Side-chain replacements in a minibinder against a bacterial ABM domain-containing protein

An arginine projects from a helix of the target, a bacterial ABM domain-containing protein, with acidic residues on one side and a stretch of alanines and basic residues on the other. This surface was the site for a 67-residue, three-helix minibinder and a ranked series of its mutants. All structures and effects described here were predicted computationally, and none was tested by experiment.

Target sequence: MLIVHVHVHVKPDAVDAFARASLENARHSREEPGIVRFDVVQQQDDPTRFVLVEIYRTSEDPARHKATAHYATWRDAVEPMMAEPRRSVKYHALSPAPAGWEMAPE

Starting binder sequence: SWEDLSRTEKLYYNLLANYQRSRELLARRRAAVIAAGGSEAAIRLYSYTEGDEGDEELLRELARKMQ

Computed backbone of the complex, before any changes:
Amino acid sequence: MLIVHVHVHVKPDAVDAFARASLENARHSREEPGIVRFDVVQQQDDPTRFVLVEIYRTSEDPARHKATAHYATWRDAVEPMMAEPRRSVKYHALSPAPAGWEMAPE
Amino acid sequence: SWEDLSRTEKLYYNLLANYQRSRELLARRRAAVIAAGGSEAAIRLYSYTEGDEGDEELLRELARKMQ
Repeated sequence: MLIVHVHVHVKPDAVDAFARASLENARHSREEPGIVRFDVVQQQDDPTRFVLVEIYRTSEDPARHKATAHYATWRDAVEPMMAEPRRSVKYHALSPAPAGWEMAPE
Repeated sequence: SWEDLSRTEKLYYNLLANYQRSRELLARRRAAVIAAGGSEAAIRLYSYTEGDEGDEELLRELARKMQ
């Protein structure tokens, strides 16, 4: 299991457009068999800052995500919105146990 | 044609195209920062992309499987 936090800083006039594009990408991404969860969070005291919380089953699954059409659509849409380059940080899962990272079925 | 490609071949070509596009976009932004007289720190920010090493390794692995 690989956890990736993607730190995003958007231009002030792009906040709503970024959120909409990222929610759509997250919806499609959660359908990928290699993605455990895909959360979009916005900083409370600075709405121009977001984190994508991406949890992959294997270290190969981020590349599989980047091979999808929904990723390419998102990347091209949000590229002009960036105030600075995105930064990803990779983490090991220490807690909870692996099953605790799974999203509940609907 | 695309319909004739295996699942592995489709993954390879999609990943390759997206990898090349992402690098192209980064290079264009770096060039724009240079042309605008950006600082060395600003230029350096656009010299690396997240996940490139993982993408390159998977591309090599997929290419081996396609031989």

In the starting model, that arginine, Arg75, was approached by Asn18, Arg21, Ser22 and Leu25 of binder helix 1, which ran along the target from Ala63 and Arg64 to Glu79 and Met82. Helix 2 rested against target Pro85, and helix 3 met target Ala63 and Lys66. Each mutant was made from, and compared with, the reference, meaning the best design up to that point. All replacements were in the binder.

(1) Following R29Q in helix 1, the complex with the target was predicted to be less stable. Arg29 had formed a salt bridge with target Glu79 and hydrogen bonds to the backbone of Glu79 and Met82. The mutant could not be placed reliably, but the shorter, uncharged glutamine would have given up the salt bridge. The starting design remained the reference.

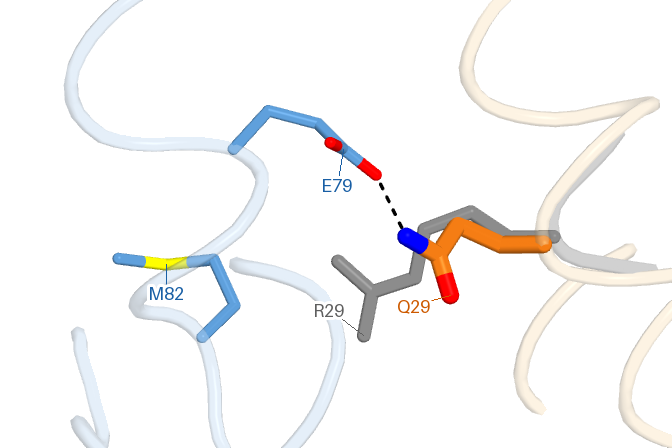
R29Q beside target Glu79 and Met82, with the old side chain in gray, the new one in orange and target residues in blue. Dashes in these pictures mark polar contacts in a single prediction; the text goes by what most predictions agree on, which may be fewer bonds.

(2) The replacement L11T, also in helix 1, was judged stabilizing for predicted binding. Leu11 had lain against target Arg64, whereas Thr11 touched Ala63 as well, and binder Glu61 no longer sat close to the like-charged target Glu60. The smaller side chain may have let the helices settle more comfortably. This mutant became the reference.

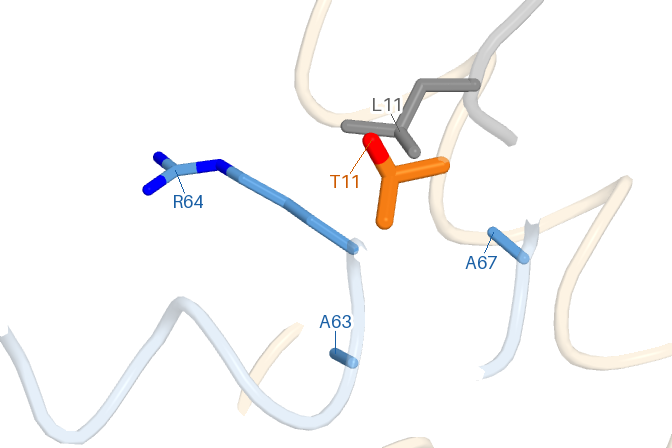
L11T with target Ala63, Arg64 and Ala67.

(3) For K65F in helix 3, the finding was that predicted binding deteriorated sharply. In the reference, Lys65 formed a salt bridge with target Glu60. No dependable arrangement emerged for the mutant, which was set aside; presumably an aromatic ring was a poor substitute for a positive charge beside a carboxylate.

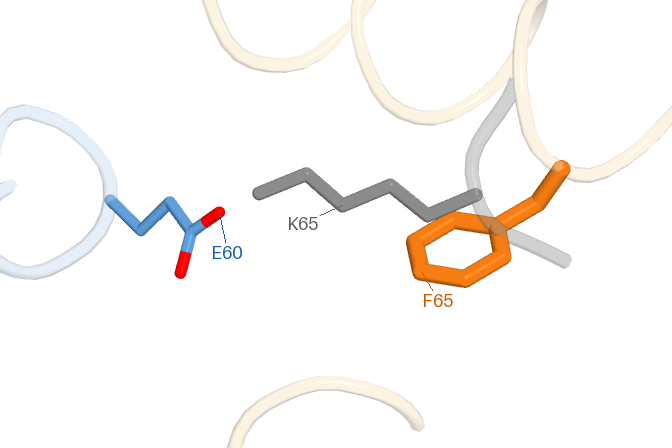
K65F with target Glu60.

(4) Following L15D in helix 1, the modelled complex was far less stable. Leu15 had rested on target Ala63 and Lys66. The position of Asp15 was uncertain, but burying a carboxylate in place of a hydrophobic group probably cost more than the nearby lysine could repay.

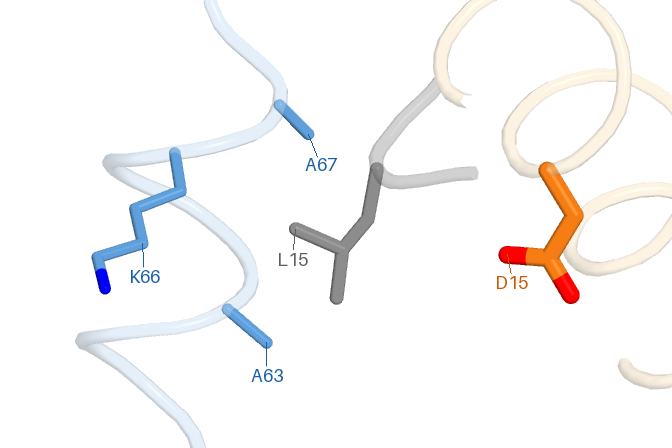
L15D laid onto the pose of the reference, with target Ala63, Lys66 and Ala67.

(5) The verdict on R21Y in helix 1 was that it strongly destabilized predicted binding. Arg21 had paired with target Asp76 while lying against Arg75, despite their shared charge. The mutant gave no trustworthy structure of the complex, so the lost pairing and the bulk of the tyrosine ring were only possible causes.

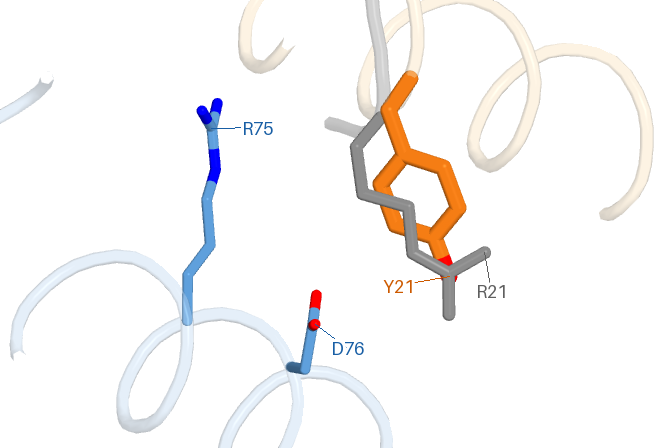
R21Y with target Arg75 and Asp76.

(6) With S22D in helix 1, predicted binding deteriorated. The hydrogen bond from Ser22 to target Arg75 became a salt bridge, which would not by itself explain a loss. Aspartate is larger than serine and harder to strip of water, and these costs may have outweighed the attraction. Serine was retained.

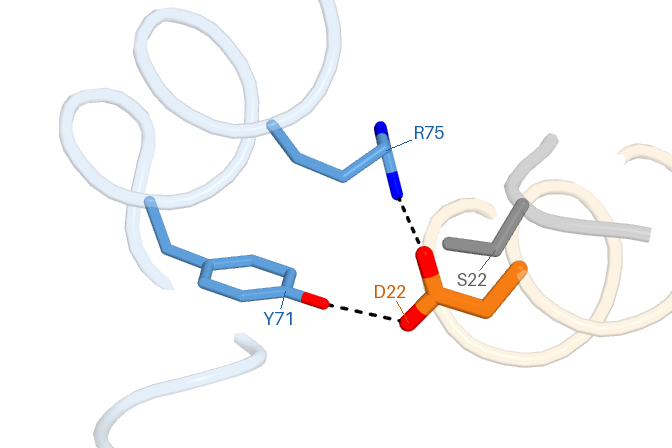
S22D with target Tyr71 and Arg75.

(7) Following G51D in helix 3, the complex was predicted to be more stable. Gly51 had made no lasting contact, whereas Asp51 formed a salt bridge with Arg86 in a target loop. The gain probably came from adding an interaction without sacrificing one, and replacing a flexible glycine may also have steadied the helix. The reference now carried L11T and G51D.

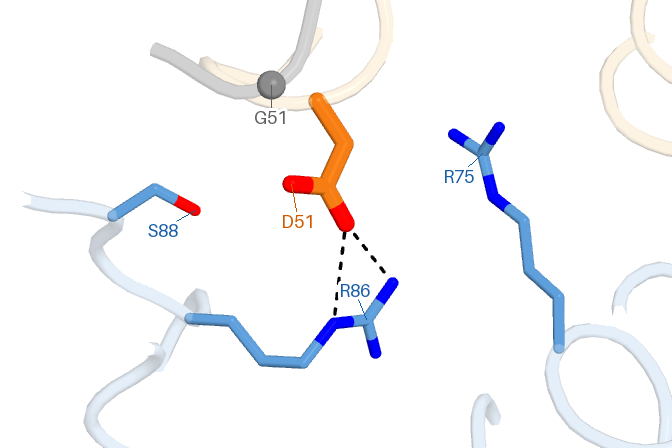
G51D with target Arg75, Arg86 and Ser88.

(8) The helix 1 mutant R29L was classed as strongly destabilizing for predicted binding. In the current reference, Arg29 simply leaned on target Pro80, a contact that leucine might seem able to supply. Yet the mutant could not be positioned with confidence, suggesting that the length or charge of arginine mattered beyond that packing.

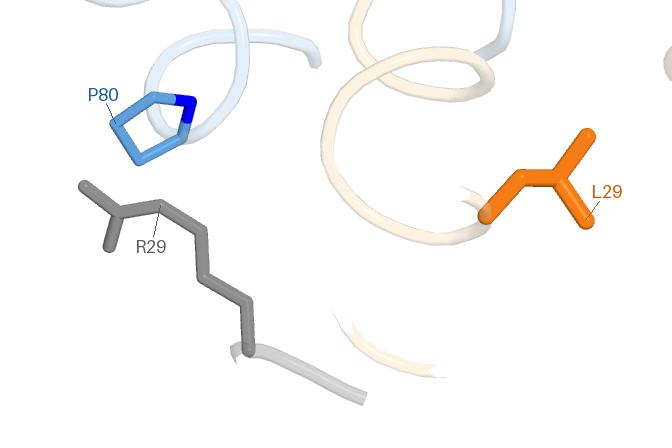
R29L superimposed on the pose of the reference, with target Pro80.

(9) For R29Y, the result was that predicted binding deteriorated greatly. Whether the ring took over the contact with target Pro80 was unclear, since no reliable bound arrangement was found. Glutamine, leucine and tyrosine had all fallen short of arginine, consistent with a preference for a long, positive side chain near the acidic part of the site.

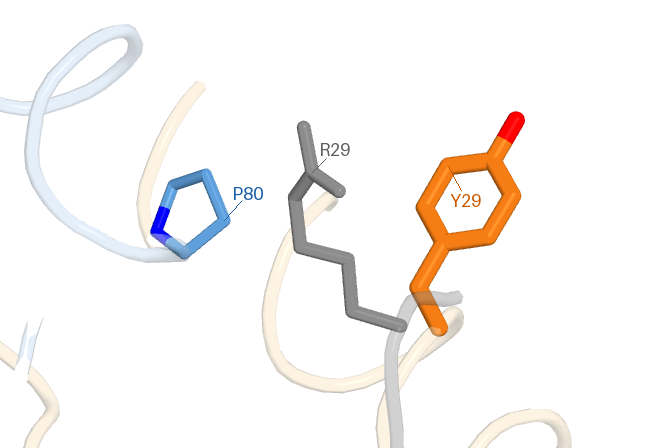
R29Y laid onto the pose of the reference, with target Pro80.

(10) Following R21H in helix 1, the modelled complex was about equally stable. His21 made a hydrogen bond to target Asp76 in place of the arginine salt bridge. Taken with the tyrosine mutant, this suggested that a polar partner that fitted beside Asp76 sufficed, even without a full charge. The reference kept Arg21.

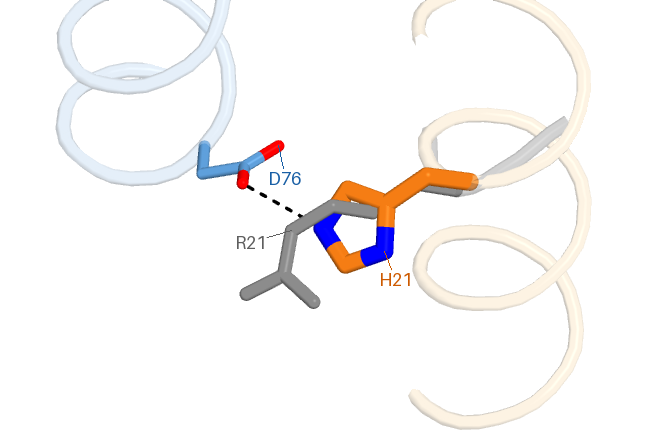
R21H with target Asp76.

(11) The replacement R7A, early in helix 1, was judged neutral for predicted binding. Arg7 had lain against the like-charged target Arg64, while Ala7 made no persistent contact, and binder Asn18 lost its hydrogen bond to the backbone of target Ala67. Relief from repulsion may have offset these losses. The replacement was not carried forward.

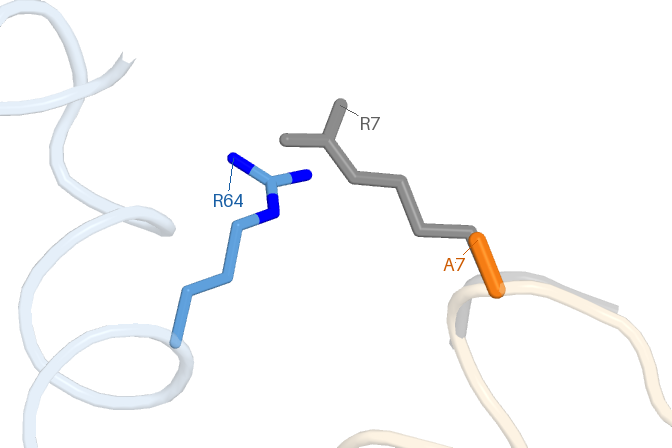
R7A with target Arg64.

(12) With L45F in helix 2, binding was predicted to deteriorate. Leu45 had fitted against target Met82, Ala83 and Glu84. Phe45 exchanged Ala83 for Pro85, and the neighbouring binder Tyr46 lost contact with target Pro80. The larger ring seemed to shift the seating of helix 2 on this loop.

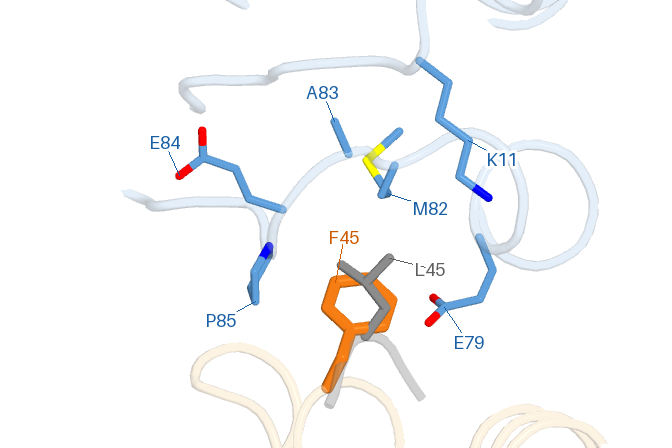
L45F with target residues including Met82, Ala83, Glu84 and Pro85.

(13) Following N14V in helix 1, the computed complex was much less stable. Val14 touched target Ala67 as Asn14 had, but binder Leu15 came away from Ala67, and binder Asn18 lost its hydrogen bonds to the backbone of target Ala67 and Thr68. The branched valine therefore appeared to act by disturbing its neighbours.

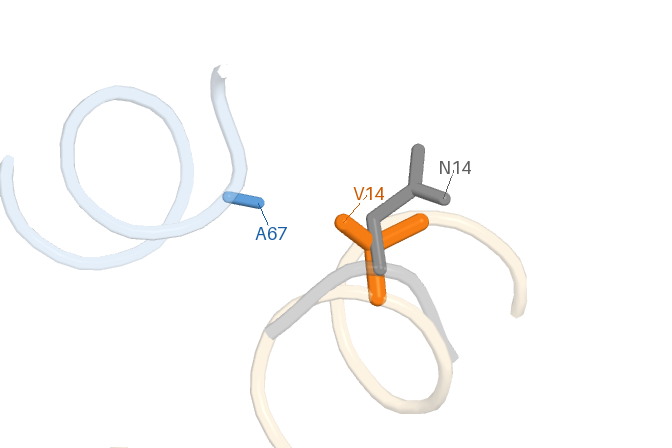
N14V with target Ala67.

(14) The verdict on T11D in helix 1 was that it destabilized predicted binding. Asp11 stayed against target Arg64 and gained a salt bridge with it, but lost the contact that threonine had made with Ala63. Since threonine had also outranked leucine, a compact fit against Ala63 seemed more valuable here than charge or bulk.

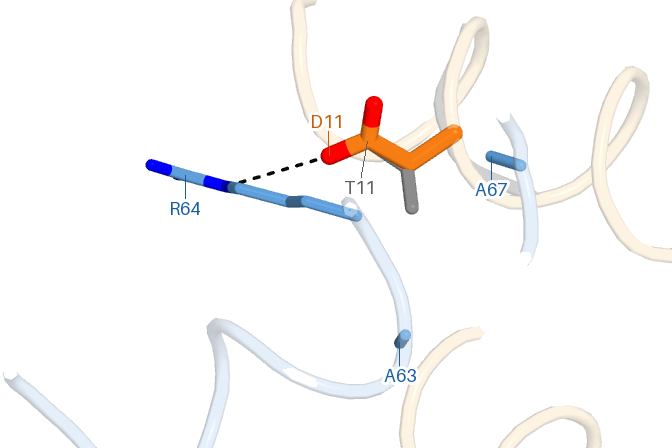
T11D with target Ala63, Arg64 and Ala67.

(15) For L62Y in helix 3, the finding was weaker predicted binding. Leu62 had only grazed target Ala63, whereas Tyr62 pressed against it and hydrogen-bonded to the backbone of Glu60. However, binder Thr11 lost contact with target Ala63, and binder Leu45 with target Met82. The local gain apparently came at the expense of the wider fit.

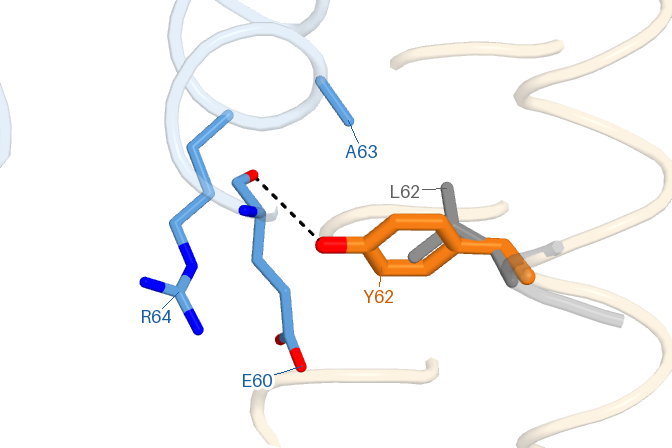
L62Y with target Glu60, Ala63 and Arg64.

(16) Following N18D in the middle of helix 1, the complex was predicted to be far less stable. Asn18 had rested on target Ala72 and hydrogen-bonded to the backbone of Lys66, Ala67 and Thr68. The mutant's placement was unresolved, but aspartate, although similar in shape, lacks the amide hydrogens that asparagine can donate to backbone carbonyls, a likely reason for the loss.

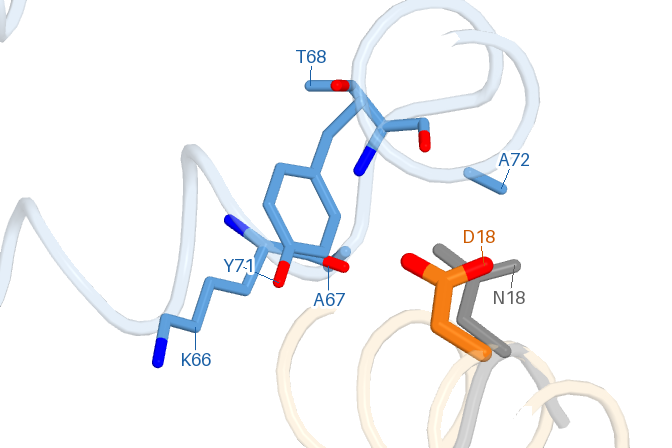
N18D superimposed on the pose of the reference, with target Lys66, Ala67, Thr68, Tyr71 and Ala72.

(17) The helix 1 mutant L26R was classed as stabilizing for predicted binding. Arg26 kept the packing of leucine against target Glu79 and added a salt bridge to it, and binder Arg29 also regained its pairing with Glu79. These gains seemed to outweigh the nearness of Arg26 to target Arg75 and the lost contact between binder Tyr46 and target Pro80. This mutant became the reference.

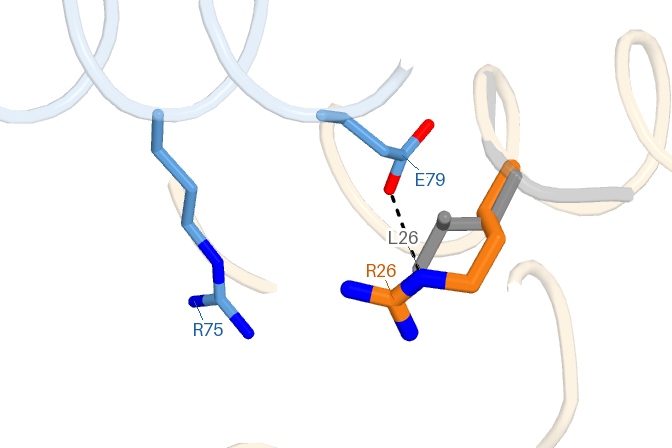
L26R with target Arg75 and Glu79.

(18) With G54D in helix 3, predicted binding held steady. Gly54 had made no consistent contact, and Asp54 merely brushed target Lys66. Unlike the same replacement at position 51, it formed no salt bridge, which may explain the lack of benefit. Glycine was retained.

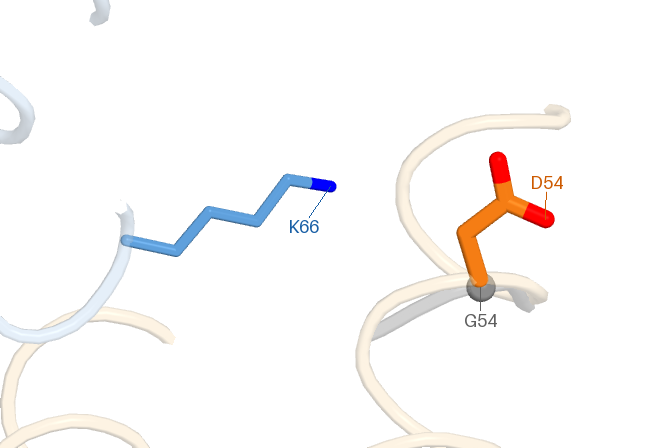
G54D with target Lys66.

(19) Following N18H in helix 1, the modelled complex was less stable. His18 kept the hydrogen bonds to the backbone of target Ala67 and Thr68 and lay against Ala67 and Ala72, but the bond to Lys66 was lost. Histidine can donate a hydrogen bond, perhaps explaining a milder loss than with aspartate, yet its ring did not reproduce the amide's geometry. Asn18 was retained.

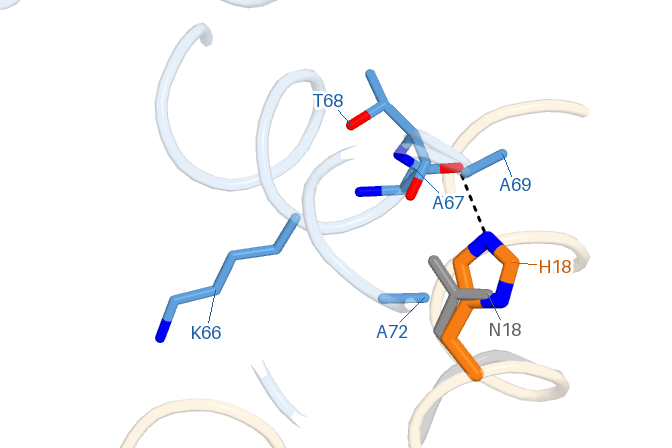
N18H with target Lys66, Ala67, Thr68, Ala69 and Ala72.

The best design overall carried L11T, G51D and L26R. It ranked far above the starting design in predicted binding, and its interface was modelled with confidence.

Final binder sequence: SWEDLSRTEKTYYNLLANYQRSRELRARRRAAVIAAGGSEAAIRLYSYTEDDEGDEELLRELARKMQ

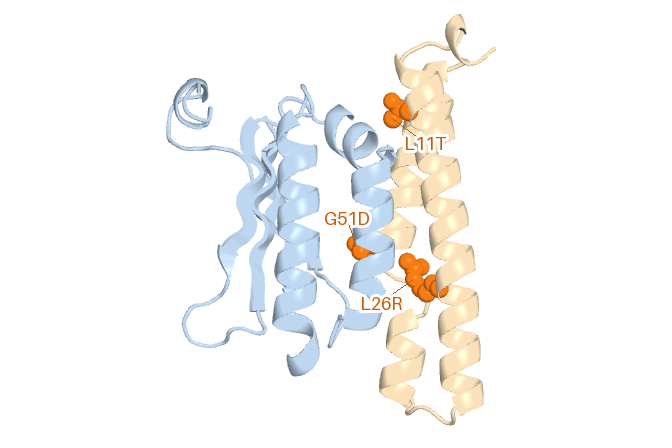
The whole final complex, with the target in pale blue, the binder in pale orange and the side chains that differ from the start as orange spheres.

Taken together, the predictions favored an interface carried by binder helix 1. Along target Ala63 to Ala72, they favored close fit: a compact threonine at binder position 11, asparagine at 14, a hydrophobic leucine at 15 and an asparagine at 18 to bond with the target backbone. Further along, they favored a small, neutral serine at 22 against target Arg75, arginine or histidine at 21 against Asp76, and arginines at 26 and 29 against Glu79. On the other helices, the preferred residues were leucine at 45 on the target's Met82 loop, aspartate at 51 opposite Arg86 and lysine at 65 opposite Glu60. Binder Asp52 and Asp55 also paired with target Arg75 in the final model, although neither was varied.

The predictions disfavored phenylalanine or tyrosine where tried, at binder positions 21, 29, 45, 62 and 65, as well as valine at 14, aspartate at 11, 15 and 22, and every tested replacement of Asn18 or Arg29. A new salt bridge was favored where it added to the existing contacts of a position, as at 26 and 51, and disfavored where it displaced close packing or a neutral hydrogen bond, as at 11 and 22.